A tryptophan sits on a helix of MntR, a transcriptional regulator from Caldisericota, in a site crowded with charged side chains. That surface is the target for an antibody Fv. Nothing here comes from an experiment: the structures and every change in binding are a model's predictions.

Target sequence: MQYTKSIEDYLEAIFVVREQKGYVRVKDIADLLNVKLPSVTEIIKKMQESGLIEHTPYGEIKLTEIGENVGRNVWQKHKALYEFLKDYLKVDDDTAFKEACLIEHSVSQDTIEKLKEFLKNLEEK

Starting Fv: VH: QVQLVQSGAEVKKPGASVKVSCKASGYDFKLYNINWMRQAPGQGLEWMGWIFANSGITKYADKFQGRVTFTLDTSISTAYMELSRLRSDDTAVYYCARNHWKMFYPDYWGQGTLVTVSS VL: DVVMTQSPLSLPVTLGQPASISCRSSQSLVDSDGDTLLHWYLQKPGQSPQLLIYKGSNRFSGVPDRFSGSGSGTDFTLKISRVEAEDVGVYYCMQTRHPPYTFGQGTKLEIK

The two are predicted to dock like this:
Amino acid sequence: MQYTKSIEDYLEAIFVVREQKGYVRVKDIADLLNVKLPSVTEIIKKMQESGLIEHTPYGEIKLTEIGENVGRNVWQKHKALYEFLKDYLKVDDDTAFKEACLIEHSVSQDTIEKLKEFLKNLEEK
Amino acid sequence: QVQLVQSGAEVKKPGASVKVSCKASGYDFKLYNINWMRQAPGQGLEWMGWIFANSGITKYADKFQGRVTFTLDTSISTAYMELSRLRSDDTAVYYCARNHWKMFYPDYWGQGTLVTVSS
Amino acid sequence: DVVMTQSPLSLPVTLGQPASISCRSSQSLVDSDGDTLLHWYLQKPGQSPQLLIYKGSNRFSGVPDRFSGSGSGTDFTLKISRVEAEDVGVYYCMQTRHPPYTFGQGTKLEIK
Repeated sequence: MQYTKSIEDYLEAIFVVREQKGYVRVKDIADLLNVKLPSVTEIIKKMQESGLIEHTPYGEIKLTEIGENVGRNVWQKHKALYEFLKDYLKVDDDTAFKEACLIEHSVSQDTIEKLKEFLKNLEEK
Repeated sequence: QVQLVQSGAEVKKPGASVKVSCKASGYDFKLYNINWMRQAPGQGLEWMGWIFANSGITKYADKFQGRVTFTLDTSISTAYMELSRLRSDDTAVYYCARNHWKMFYPDYWGQGTLVTVSS
Repeated sequence: DVVMTQSPLSLPVTLGQPASISCRSSQSLVDSDGDTLLHWYLQKPGQSPQLLIYKGSNRFSGVPDRFSGSGSGTDFTLKISRVEAEDVGVYYCMQTRHPPYTFGQGTKLEIK
């Protein structure tokens, strides 16, 4: 199932914030993505209706198994693309980050796995 | 060019508090954690905790819980570390270092701030 | 807390010769994404630490290719293929998998 760039950005943010501090609030995501709370609330409702998260008003956001897989996979893609652009192609840090954020939504997981494998083989030579 | 510039050395008496600043430039401050570490003279490095520059959420090492407070002034891209009830064994160089919120490794460090606690 | 143990703690090396530093963790440093959260730093005399290797084997920007990292799980190695005078200082491994984040004791590299 394919999700929008916006949904993927939100799921990635929720996943990473959970990995870092153990829980996620709507405010954390609004602050991180620099979006207004009404916009975040609207997306949260859509993601909940789609079975990607569980959330009660003023409570924690929790990822479902499907939401967690999407968020983790987008994060994996971002890390691989960012490291490739920055460390191998020597793109400046801000540009590498911004371009990784854009590319990650347009590339398959298989392509990323092959990129990671290719980079590993380069380091071994 | 990424820089973390810390405030100058301080001399304090036991029981006092110290507040060290870490001013960031050359990157989007709110996308990073600021870690605080210290290094006693002739000793190794000790992690004190981090603050997430975007939300102000903190994680403190248990050893410092109750004595250390991390704060931010995002309008000037600055993080602060305040350590209270100072003891002579708090004498150390204090460092800030950043990590991207998506990437969990400190990359650039400040120059360090010597804090000396003596009677 | 994760205990990080480095060896050796003192490493005298002849210029141009290889050097190897070991780091062992008391717990696995692999995250849920399969990344190894073990990093290497060099603190040159009178300076702050600088990142050399992140996530086990990735060279940070500007780090010469004579530096390499390897290992998995709990056992890690930093290698310098040919030591230069500018490599003098104290080397630290750091883990960021399990708060509190912890460092090894340091390995002081000197030219003999």

Antibody residues are marked HC (heavy chain) or LC (light chain) and numbered sequentially along each chain. Unmarked residues belong to the target. The starting Fv is the first lead.

## Mutant 1: HC 32, 33 and 52

HC Y32 hydrogen-bonds to D93, HC N33 grazes Q20, and HC F52 rests on L32. What follows from HC Y to H at position 32, N to S at 33 and F to E at 52?

Prediction: Computed binding is about unchanged, so the lead stays. All three contacts fade, perhaps offset by new ones elsewhere with Y82, D93 and F97.

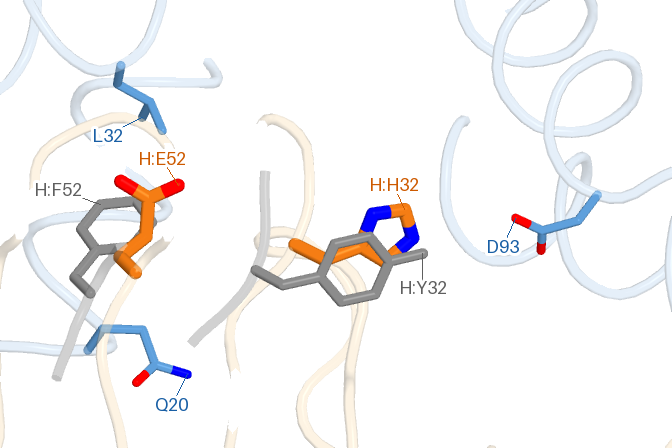
HC Y to H at 32 and F to E at 52 near Q20, L32 and D93, with old side chains gray, new ones orange and target residues blue. Here and below, any dashes link polar atoms that lie close in one sampled model; only those that persist from model to model count as bonds in the text.

## Mutant 2: LC 33

LC D33 hydrogen-bonds to Q76 and forms a salt bridge with K79. What about D to V at position 33?

Prediction: The mutant scores level with the current lead and is set aside. Valine lies against F15, R72, W75 and Q76, apparently trading a charge pair for comparable packing.

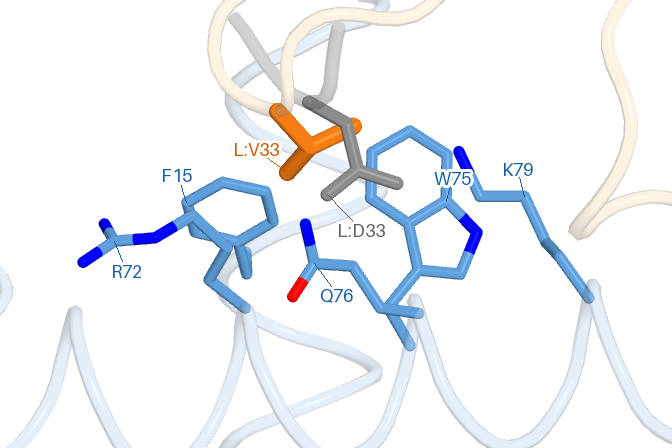
LC D to V at 33, with F15, R72, W75, Q76 and K79.

## Mutant 3: HC 33

HC N33 only just reaches Q20. Does N to Q at position 33 matter?

Prediction: Modelled affinity holds steady, and the lead stays. The longer amide hydrogen-bonds to Q20, which may merely replace a bond to water.

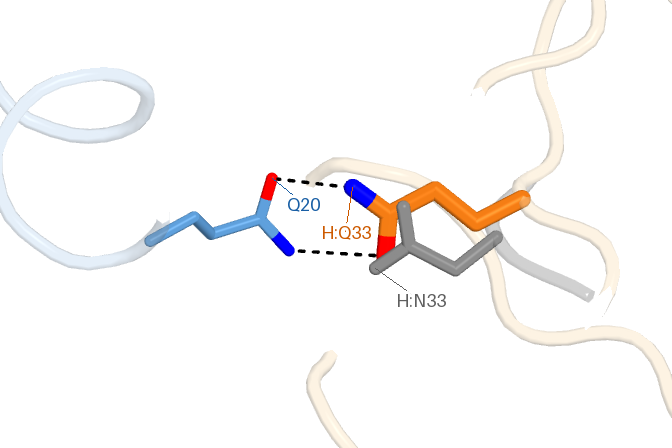
HC N to Q at 33, beside Q20.

## Mutant 4: HC 55 and 58, LC 33

HC S55 skims D31, HC T58 has no lasting contact, and LC D33 engages Q76 and K79. How do HC S to G at position 55, HC T to L at 58 and LC D to V at 33 fare together?

Prediction: A large predicted gain makes this the current lead. Valine meets R72, W75 and Q76, while the HC substitutions add no direct contact. Valine alone was neutral, so the HC pair probably matters, perhaps through glycine's backbone freedom, but neither is isolated.

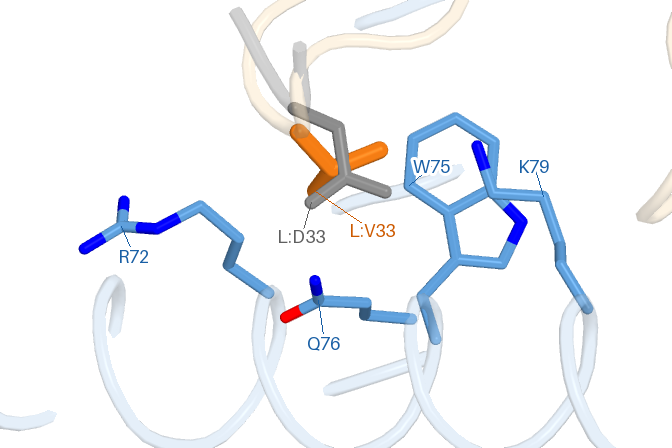
LC D to V at 33, with R72, W75, Q76 and K79.

## Mutant 5: HC 28, 54 and 98

In the current lead, HC D28 pairs with K98, HC N54 touches N34, and HC R98 pairs with D93. What comes of HC D to Y at position 28, N to H at 54 and R to H at 98?

Prediction: Computed affinity is lower. HC H54 still touches N34, but both salt bridges vanish, a plausible cause.

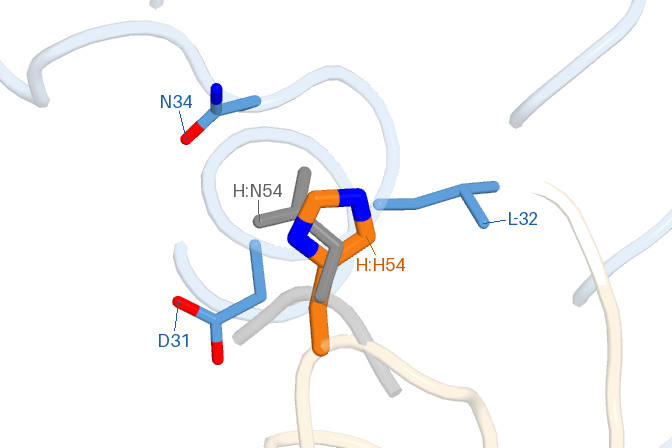
HC N to H at 54, with D31, L32 and N34.

## Mutant 6: HC 33, LC 32 and 97

HC N33 now hydrogen-bonds to Q20 and LC S32 to E19, while LC R97 has no steady partner. What if we combine HC N to Q at position 33, LC S to W at 32 and LC R to H at 97?

Prediction: The combination scores far below the current lead. Glutamine keeps the Q20 bond. Tryptophan exchanges the E19 bond for contact with F15 and R72, and LC V33 loses W75. The LC loop may be disturbed, though no single substitution can be blamed.

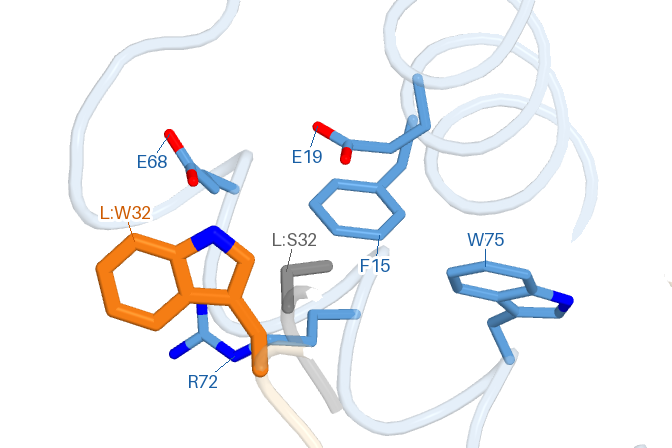
LC S to W at 32, with F15, E19, R72 and W75.

## Mutant 7: HC 54 and 105, LC 101

HC N54 touches N34, HC Y105 brushes Y82, and LC Y101 hydrogen-bonds to Q20. What happens with HC N to Y at position 54, HC Y to F at 105 and LC Y to R at 101?

Prediction: This is a large predicted loss. HC Y54 adds a hydrogen bond to N34, but HC F105 leaves the target and LC R101 scarcely reaches Q20. Losing the Q20 bond may contribute.

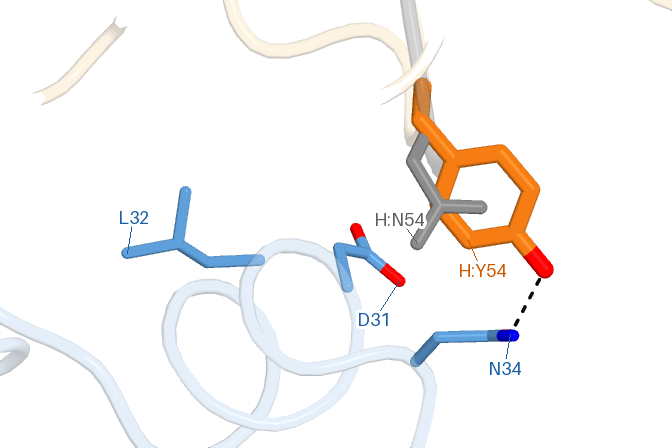
HC N to Y at 54, with D31, L32 and N34.

## Mutant 8: HC 102

HC K102 forms salt bridges with E12 and E104 and lies along H78 and F97. What does K to L at position 102 do?

Prediction: Modelled binding is essentially unchanged, and lysine stays. Leucine keeps the backbone hydrogen bond to W75 and contacts H78 and Y82. The salt bridges may barely repay the cost of removing water from their charges.

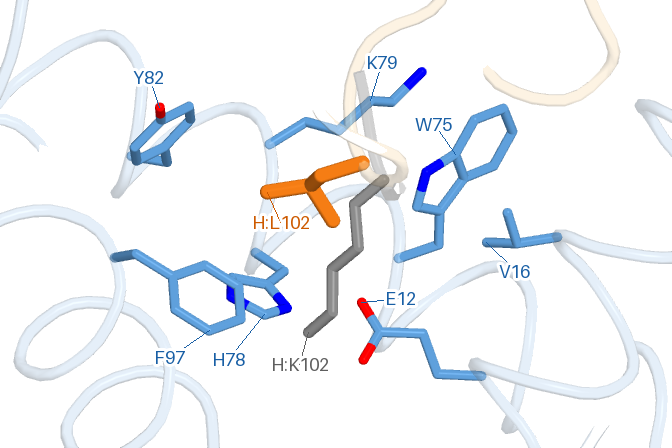
HC K to L at 102, with E12, W75, H78, Y82 and F97.

## Mutant 9: HC 55

HC G55 sits at the edge of contact with D31. How does G to L at position 55 compare?

Prediction: It is computed to be strongly unfavorable. Leucine settles against D31, but HC L31 loses F97. The loop may need a shape that glycine adopts more easily.

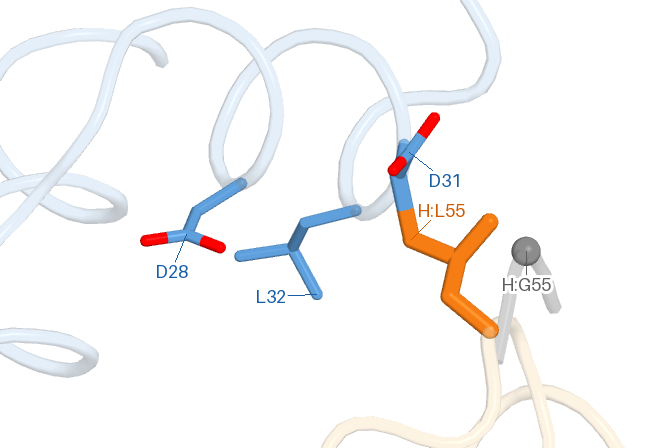
HC G to L at 55, with D28, D31 and L32.

## Mutant 10: HC 100

HC H100 lies against Y82 and F97. What about H to L at position 100?

Prediction: Computed affinity is higher, and this becomes the current lead. Leucine keeps both aromatic partners, and HC L31 gains contact with D94 and K98. A nonpolar side chain probably suits these rings better than polar histidine.

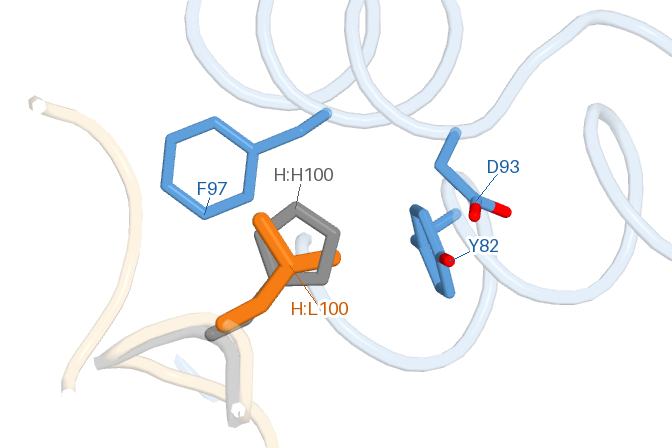
HC H to L at 100, with Y82, D93 and F97.

## Mutant 11: HC 32

HC Y32 now hydrogen-bonds to D94. What is the effect of Y to K at position 32?

Prediction: Modelled binding is reduced. Lysine forms salt bridges with D93 and D94, while HC D28 loses its packing against D94. Such charge pairs may be worth less than the tyrosine's fit.

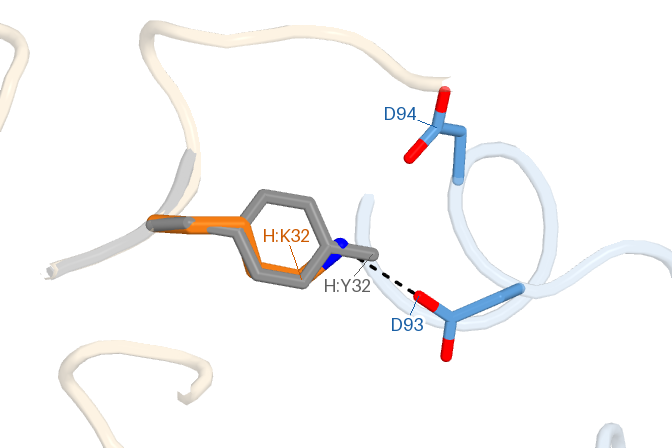
HC Y to K at 32, with D93 and D94.

## Mutant 12: HC 52, 57 and 58

HC F52 rests on L32, HC I57 meets V17, K21 and D28, and the HC L58 backbone hydrogen-bonds to K21. What follows from HC F to L at position 52, I to M at 57 and L to T at 58?

Prediction: The mutant roughly ties with the current lead, which stays. The K21 bond is lost, but HC L52 and HC M57 keep the same partners, suggesting that similar hydrophobic side chains can serve.

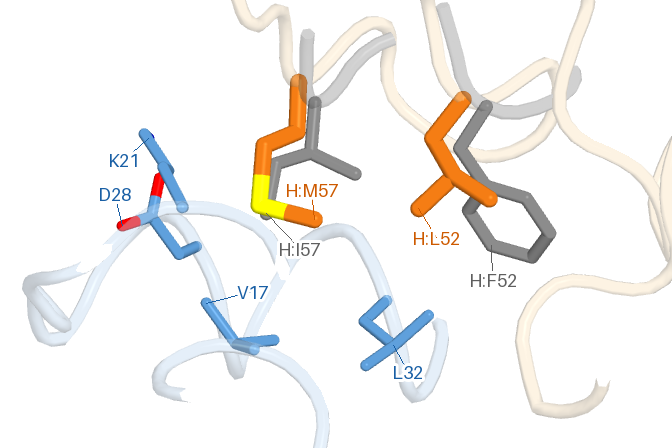
HC I to M at 57 and F to L at 52, with V17, K21, D28 and L32.

## Mutant 13: HC 58, LC 32 and 33

HC L58 bonds to K21, LC S32 now grazes F15, E19, R72 and W75, and LC V33 contacts R72, W75, Q76 and K79. How do HC L to Y at position 58, LC S to W at 32 and LC V to L at 33 fare?

Prediction: There is no clear predicted gain or loss, so the lead stays. Tyrosine keeps the backbone bond, tryptophan presses against the residues serine grazed, and leucine retains only Q76 and K79. These shifts may cancel. Tryptophan is evidently tolerable here in some combinations.

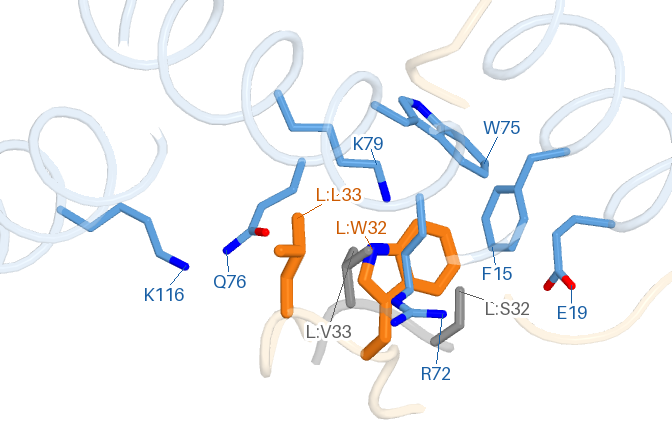
LC S to W at 32 and V to L at 33, with F15, E19, R72, W75, Q76 and K79.

## Mutant 14: LC 33

LC V33 spans R72, W75, Q76 and K79. Does V to A at position 33 matter?

Prediction: Expected affinity is similar, and valine stays. Alanine still reaches W75 and Q76, and LC D31 gains contact with W75, possibly compensating.

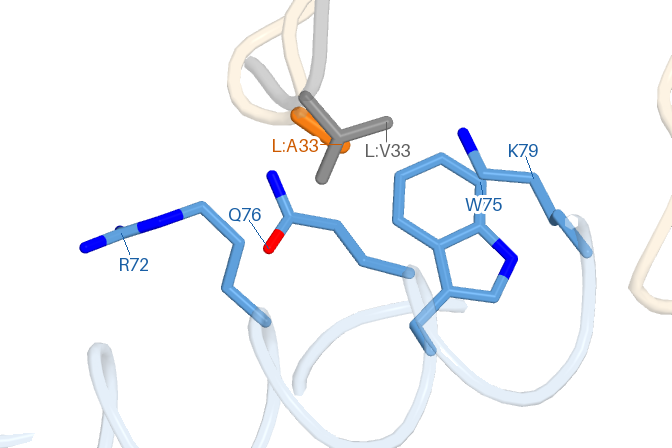
LC V to A at 33, with R72, W75, Q76 and K79.

## Mutant 15: HC 101

HC W101 contacts A13, V16, L32 and F97. What does W to P at position 101 do?

Prediction: It scores below the current lead. Proline reaches only L32, probably leaving a hydrophobic patch poorly covered.

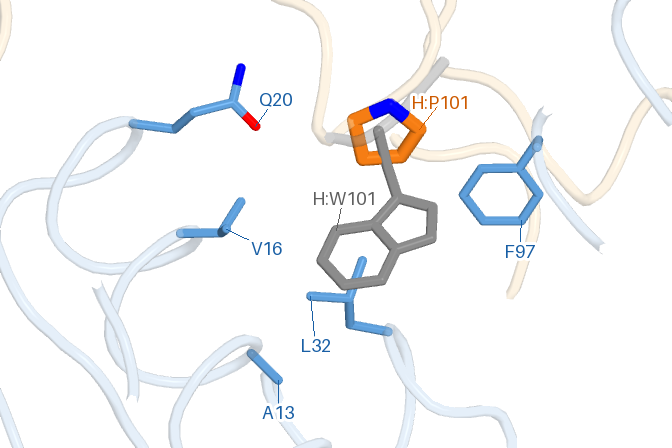
HC W to P at 101, with A13, V16, Q20, L32 and F97.

## What MntR wants from a binder

The best design is mutant 10, with predicted binding far above the start. It carries HC S to G at position 55, HC T to L at 58, HC H to L at 100 and LC D to V at 33.

Final Fv: VH: QVQLVQSGAEVKKPGASVKVSCKASGYDFKLYNINWMRQAPGQGLEWMGWIFANGGILKYADKFQGRVTFTLDTSISTAYMELSRLRSDDTAVYYCARNLWKMFYPDYWGQGTLVTVSS VL: DVVMTQSPLSLPVTLGQPASISCRSSQSLVDSVGDTLLHWYLQKPGQSPQLLIYKGSNRFSGVPDRFSGSGSGTDFTLKISRVEAEDVGVYYCMQTRHPPYTFGQGTKLEIK

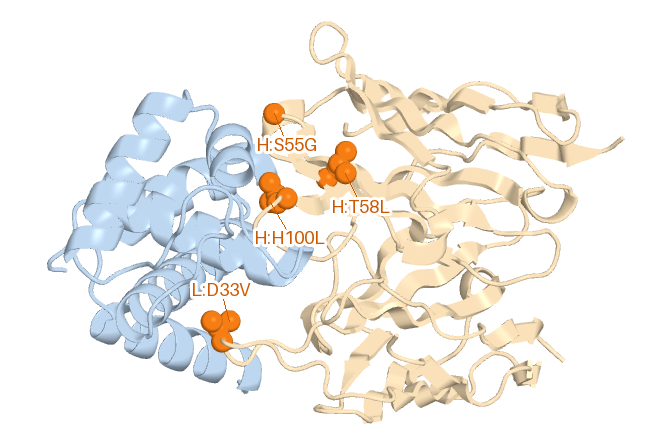
The final complex, with the target pale blue, the binder pale orange and side chains that differ from the start as orange spheres.

The predictions favor a hydrophobic core in the third HC binding loop: leucine at HC 100 against Y82 and F97, and tryptophan at HC 101 across A13, V16, L32 and F97. HC M103 and HC F104, never varied, extend it to K79 and W75. Glycine is preferred over leucine at HC 55.

Around that core, they favor keeping HC Y32 and, on evidence from combined substitutions only, the salt bridges of HC D28 and HC R98 and the bond from LC Y101 to Q20. There is latitude at LC 33, HC 102 accepts leucine, and HC 52 and 57 appear to accept other hydrophobic residues.

They argue against bulk at HC 55, proline at HC 101 and lysine at HC 32. Despite this site's many charges, a new salt bridge does not guarantee a predicted gain.